# Tuning a minibinder against a YCII-related protein

Our target was a YCII-related domain-containing protein, or possibly one domain of it. The site spanned a helical surface rich in glutamates, the strands beside it and nearby loops.

Here is the target: MRVMVMIEGAGADEDKIAPTEEMLAAMGAYNEELVNAGIMLDGQGLKPTSAGARLVFEGGTTSVVDGPFTESKEIIAGFWLWEVSSLEEAVEWAKKCPVDPDSGLRQVLELRPIFEAEDFGDEFTPELREKEAALAERIREQHPNG

And here is the 90-residue minibinder we started from: SRRRFSFSEAFAYSNQQGLLELLLRRMPPEVAAEPRRLLRQADEALAKSGRDPRYRERAIEIAERLASAEGLSPEFRRKARERLEFLRRQ

Backbone model:
């Protein structure tokens, strides 16, 4: 099963609680361990919300709102994509994530299982499954290195 | 030391190590051995750079060698260069 692991940033206090070089190296070693165990499929850091935008679709209108989103308290700083046998396995791996016990911040990893084809009922017909597979192949051909 | 990484920047940088390792796993072991060794040496030097600034220059030097390593994919070189530029800004 695939699991998205979302990492919350410190929001407005992020610059006050920066990781040390030692912690950064520990995070790198953790990522290497995930790869060596066959867990890590992908992982990306996200720029601040000031570099982002929102689109809001409401009542037949579309509006674009540029960042920053200062009212947001749970800012996602990055994510992983993991391949695991169960959510319980993902939790055990997530417990190994290096954290700074002296940061004074609440640090959160949110683990969310990703829908797989078997999670859909009979409405996901063989024809739709074949169309999804063909689309996935076309995407892979357009982006061969991921 | 000087500027520290933000949490978001630290996560982005450390994930590039994992992504580079994923790319190396797709290569013959004899091709991947030297780049993998350089990745580990750069991180070891970076870990020491907060206590001794000479290790920052060492981390940059190793990252430069990694970014120019022969026999590696354009994608690997691009990601290795992004990591190098991150180190140079600090």
């Amino acid at each position: 099963m695939r699991v998205m692991v979302m990492i919350e940033g410190a929001g407005a206090d992020e610059d006050k609680i920066a990781p040390t070089e030692e912690m950064l190296a520990a995070m790198g070693a953790y990522n290497e361990e995930l790869v060596n165990a066959g867990i890590m499929l992908d992982g990306q850091g996200l720029k601040p919300t000031s570099a982002g935008a929102r689109l809001v679709f409401e009542g037949g209108t579309t509006s674009v709102v540029d960042g920053p989103f200062t009212e947001s308290k749970e800012i996602i700083a990055g994510f992983w994509l993991w391949e695991v046998s169960s959510l319980e396995e993902a939790v055990e791996w997530a417990k190994k994530c290096p954290v700074d016990p002296d940061s004074g911040l609440r640090q959160v990893l949110e683990l969310r299982p990703i829908f797989e084809a078997e999670d859909f009922g009979d409405e996901f017909t063989p024809e739709l499954r074949e169309k999804e597979a063909a689309l996935a192949e076309r995407i892979r051909e357009q982006h061969p290195n991921g | 030391s000087r500027r520290r990484f933000s949490f978001s920047e630290a996560f982005a940088y450390s994930n590039q190590q994992g992504l580079l390792e994923l790319l190396l796993r797709r290569m013959p072991p004899e091709v991947a051995a030297e780049p993998r060794r350089l990745l580990r040496q750069a991180d070891e030097a970076l870990a020491k750079s907060g206590r001794d600034p000479r290790y920052r220059e060492r981390a940059i030097e190793i990252a430069e060698r990694l970014a120019s390593a022969e026999g590696l994919s354009p994608e690997f070189r691009r990601k290795a260069r992004e990591r190098l530029e991150f180190l140079r800004r600090q």

The binder's first helix lay across the site, with F7 and F11 reaching the target's strands, while its second helix met the helical surface. All the structures were modeled, so take every effect on binding as a prediction rather than a measurement. Each design was built from, and compared with, the best so far, which I'll call the working design.

## 1. N15V

We began with N15V, and predicted binding was stronger. In the binder's first helix, N15 had hydrogen-bonded to target N31 and W80. Valine gave up those bonds but stayed against target G43, and binder L22 picked up contact with target M40. Perhaps a compact, nonpolar side chain suited this spot better than an amide, which is costly to pull out of water. We carried V15 forward.

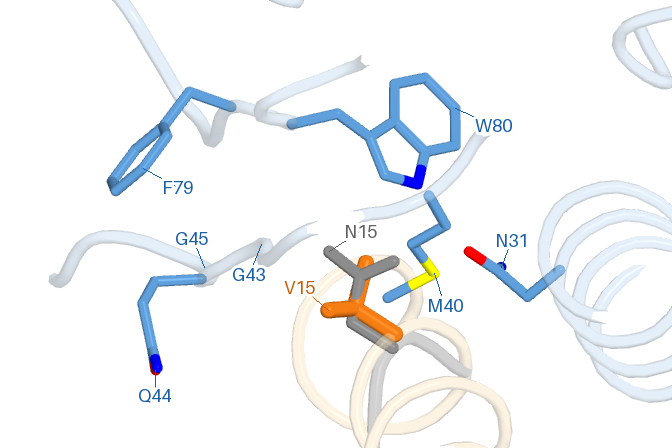
N15V, with the old side chain in gray, the new one in orange and target residues, including N31, G43 and W80, in blue. Each close-up shows one of several predicted models, with close polar atoms joined by dashes; the description keeps to bonds found in a majority of the models.

## 2. R3Y and S6Y

With R3Y and S6Y together, predicted binding was far weaker. In the binder's opening loop, R3 had rested on target A18, and S6 had grazed target E14, D15 and P19. The new design could not be placed reliably on the target, so its contacts offered no explanation, and neither tyrosine could be singled out. Both were dropped.

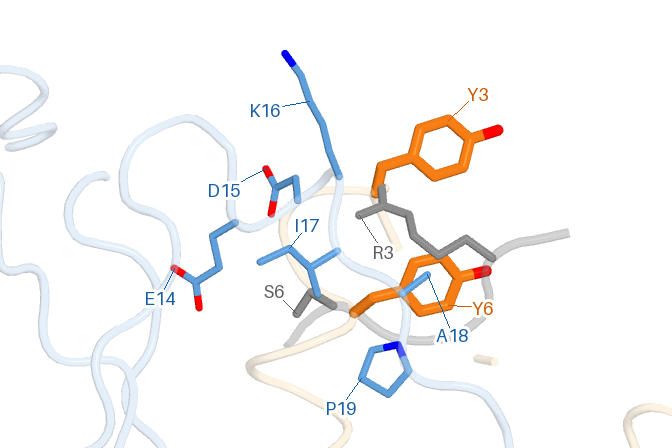
R3Y and S6Y, overlaid on the earlier pose beside target residues E14 through P19.

## 3. D43N

Next came D43N, which made predicted binding far stronger. The aspartate, in the binder's second helix, had only brushed target A25 and G28. Asparagine settled against A25 and hydrogen-bonded to its backbone. Binder L46 also reached A25, and binder R25 bonded to the backbone of target V35, although binder F5 lost target E21.

Why might so small a change matter? An amide can donate a hydrogen bond where a carboxylate cannot, and shedding negative charge probably helped near this acidic helix. N43 joined the working design.

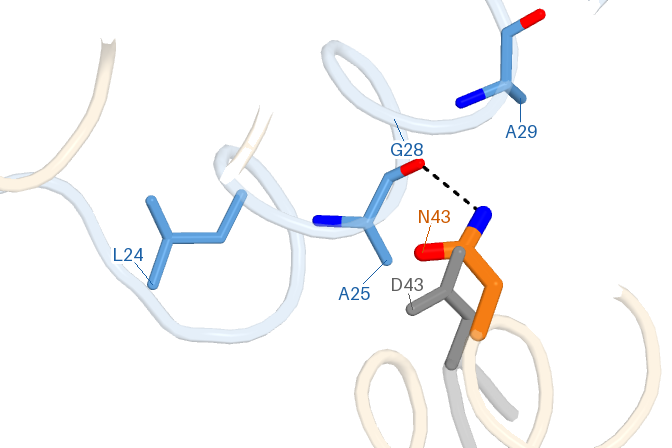
D43N beside target L24, A25, G28 and A29.

## 4. L19K

L19K left predicted binding about the same. In the first helix, leucine had leaned on target M40 and D42. Lysine instead formed a salt bridge with D42 and a hydrogen bond to the backbone of target G43. The polar gains may simply have balanced the lost nonpolar contact. The working design kept L19.

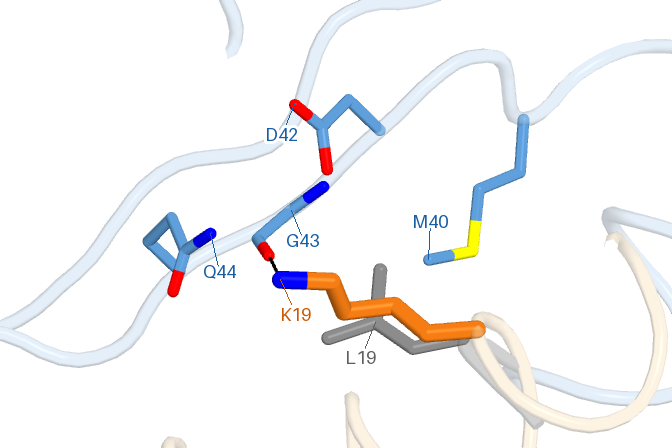
L19K near target M40, D42, G43 and Q44.

## 5. Q17H and L46Y

Pairing Q17H with L46Y gave much weaker predicted binding. Binder position 17 traded contact with target G28 for a hydrogen bond to target E32. In the second helix, L46 had touched target E21, L24 and A25, whereas tyrosine retained only L24. The backbone hydrogen bonds made by binder R25 and N43 also disappeared. The larger ring may have displaced the helix, but the changes were not separated, and we kept neither.

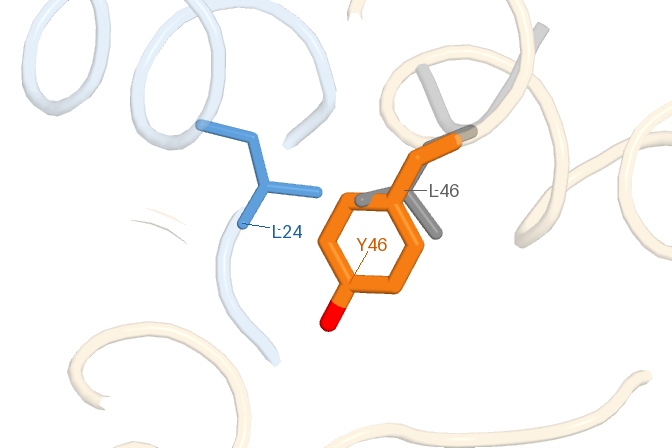
L46Y beside target L24, with the old binder overlaid on the new pose.

## 6. S6T

After S6T, predicted binding was essentially unchanged. Serine and threonine both lay against target E14 from the opening loop, so the extra methyl group apparently added little. S6 stayed.

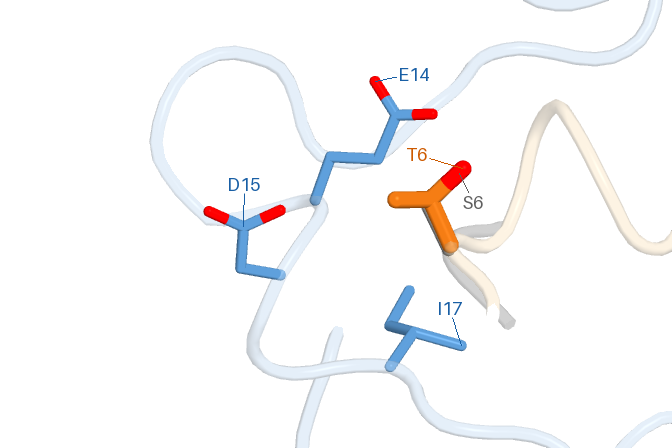
S6T near target E14, D15 and I17.

## 7. L72I

Predicted binding held about level with L72I. Neither side chain at this binder loop position made lasting contact with the target, which probably explains the indifference. The change was set aside.

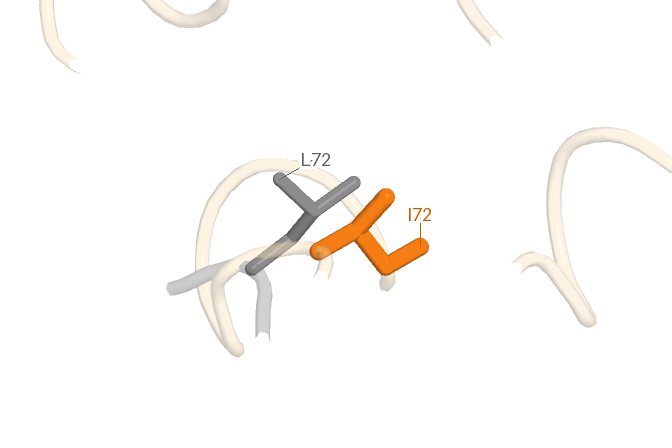
L72I, with no target residue near enough to be drawn.

## 8. L22F

The change L22F made predicted binding far weaker. Leucine, in the first helix, had sat against target V35, and phenylalanine reached both V35 and N36. But look at what happened along the helix: binder F7, V15 and L19 lost target G9, Q44 and M40, respectively. My reading is that accommodating the ring disturbed the fit elsewhere. We retained leucine.

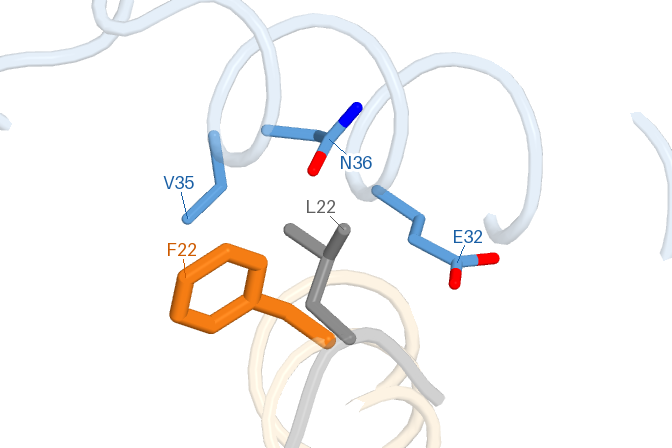
L22F near target E32, V35 and N36, with the old binder overlaid on the new pose.

## 9. Q17M and E75F

When Q17M came with E75F, predicted binding was much weaker. Binder Q17 had touched target G28, and E75, in the binder's fourth helix, had touched target N145. No trustworthy arrangement of the complex emerged, leaving the cause unresolved. Neither change went forward.

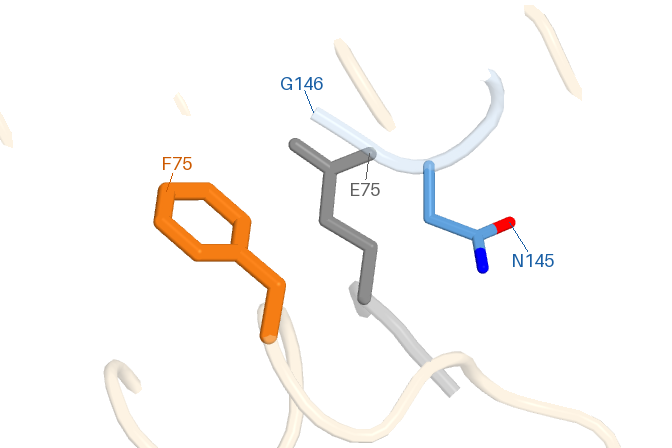
E75F beside target N145 and G146.

## 10. L19K and E21F

L19K returned alongside E21F, and predicted binding was stronger. Lysine again replaced leucine's contacts with a salt bridge to target D42 and a bond to the backbone of target G43. Binder E21 had touched target V35 while holding its negative charge close to target E32. Phenylalanine lay against both, without that repulsion.

Remember that L19K alone had made little difference to the same working design. That points to E21F, either by itself or in cooperation with the lysine. Both changes entered the working design.

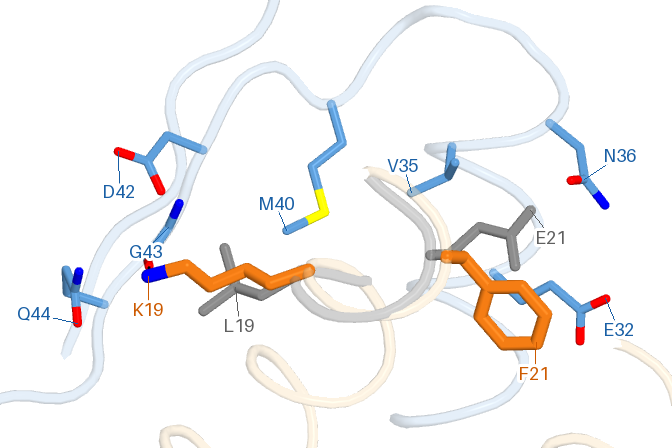
L19K and E21F among target residues including E32, V35, D42 and G43.

## 11. F5V and V15S

Predicted binding was weaker with F5V and V15S. In the opening loop, F5 had rested on target L24, while valine merely skimmed target A18 and P19. Binder Y13 lost L24 too. Serine at binder position 15 kept contact with target G43 and added a hydrogen bond to its backbone. Lost nonpolar contact plausibly outweighed that bond, though either change could have been responsible. We discarded both.

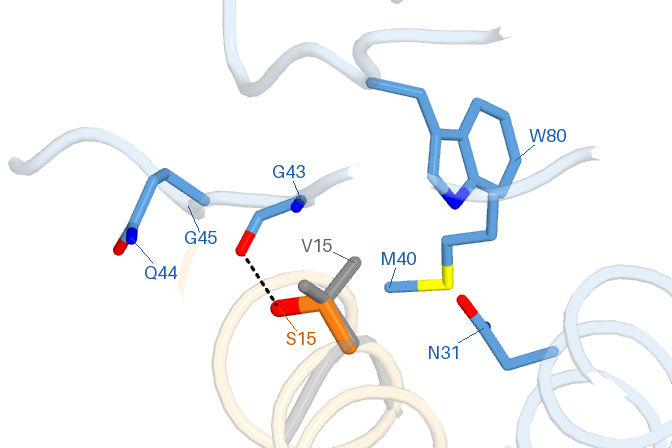
V15S among target residues including N31, G43 and W80.

## 12. N43Q

N43Q gave weaker predicted binding. Glutamine carries the same amide one carbon farther out, and it touched target G28 in place of asparagine's contact and backbone hydrogen bond with target A25. So being neutral was apparently only part of the story here, and reach mattered too. N43 remained.

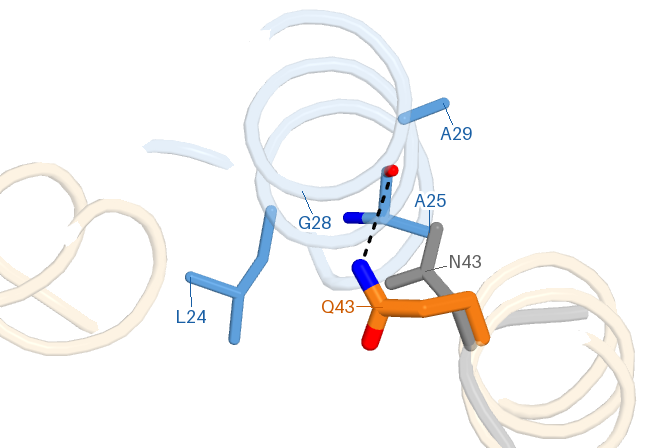
N43Q beside target L24, A25, G28 and A29.

## 13. F7A and F21R

Combining F7A with F21R made predicted binding far weaker. Binder F7 had nestled among target I7, G9, E14, I17 and A77, and alanine kept only I17. Arginine at binder position 21 preserved the contacts with target E32 and V35 and added a hydrogen bond to target N36, while binder L22 and R25 lost side-chain contact with target M40 and V35, respectively. The space vacated by F7 seemed the likelier cause, but it was not tested alone. Both phenylalanines stayed.

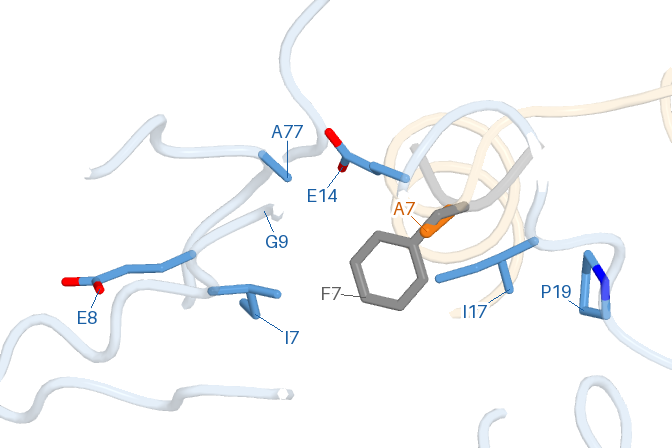
F7A among target residues including I7, G9, E14, I17 and A77.

## 14. S1I and A12T

With S1I and A12T, predicted binding hardly moved. The binder's first residue had no persistent target contact in either form. In the first helix, A12 had just grazed target G45, and threonine only brushed target G45 and L46. Neither position seemed to contribute much, and neither change was kept.

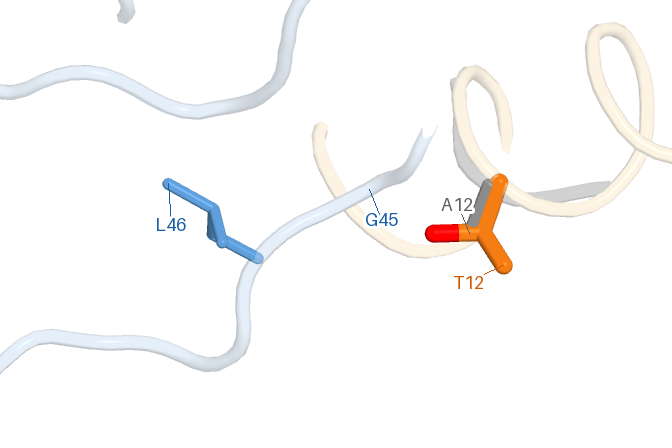
A12T beside target G45 and L46.

## 15. S6T

S6T came up again, now on the updated working design, and predicted binding was about the same. Serine's glancing contacts with target I17 and P19 became equally light ones with target D15 and P19, consistent with a peripheral position. We stayed with serine.

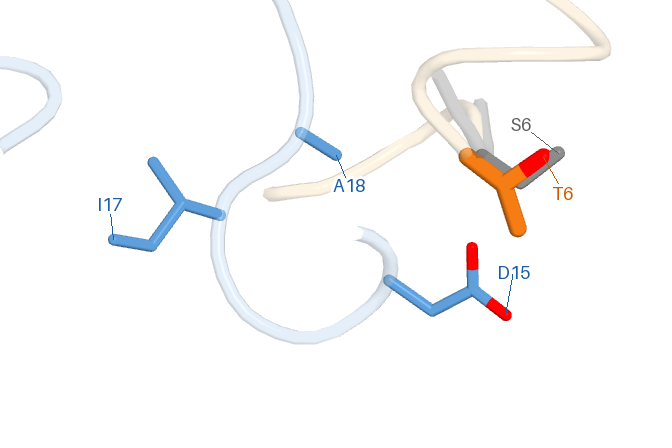
S6T near target D15, I17 and A18.

## 16. L46S

L46S left predicted binding weaker. From the second helix, leucine had pressed against target E21 and L24, whereas serine scarcely reached that glutamate. The salt bridge between binder R51 and target E22 also went. Leucine's nonpolar bulk probably helped seat this helix, and we kept it.

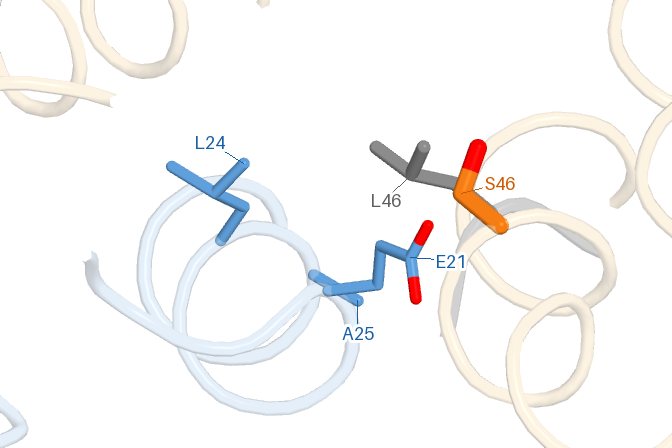
L46S beside target E21, L24 and A25.

## What this target wants from a binder

The best design overall carried N15V, L19K, E21F and D43N, and its predicted binding was far stronger than the starting design's, with a confidently modeled interface.

Here is its sequence: SRRRFSFSEAFAYSVQQGKLFLLLRRMPPEVAAEPRRLLRQANEALAKSGRDPRYRERAIEIAERLASAEGLSPEFRRKARERLEFLRRQ

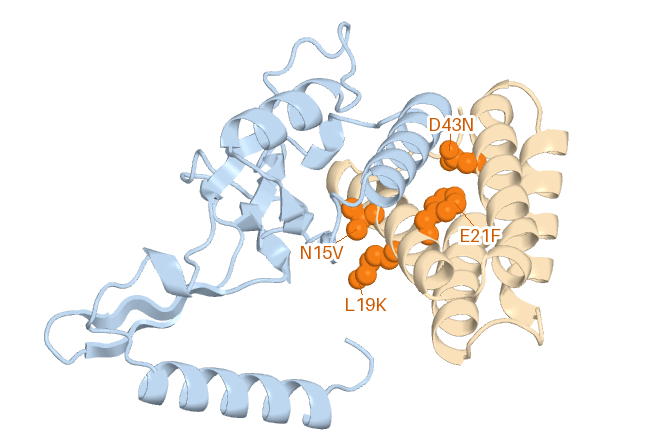
The whole final complex, with the target in pale blue, the binder in pale orange and the side chains from N15V, L19K, E21F and D43N as orange spheres.

So what did the predictions favor? Along the binder's first helix, they favored a largely nonpolar face. F7 lay against target I7 and A77, and F11 against target M27, F79 and W80, although F11 was never varied. Compact valine suited position 15, and leucine suited position 22. Phenylalanine at 21, against target E32 and V35, was favored together with lysine at 19, facing target D42.

On the second helix, they favored asparagine at 43, reaching the backbone of target A25, and leucine at 46, against target L24. Binder R40 and R51, also never varied, supplied salt bridges to target E32 and E22.

The predictions argued against acidic side chains facing the target's acidic helix, extra bulk at binder position 22, extra length at 43 and a small polar residue at 46. Less directly, they discouraged trimming binder F5 or F7. Above all, they favored preserving the nonpolar fit, since a new hydrogen bond did not reliably make up for its loss.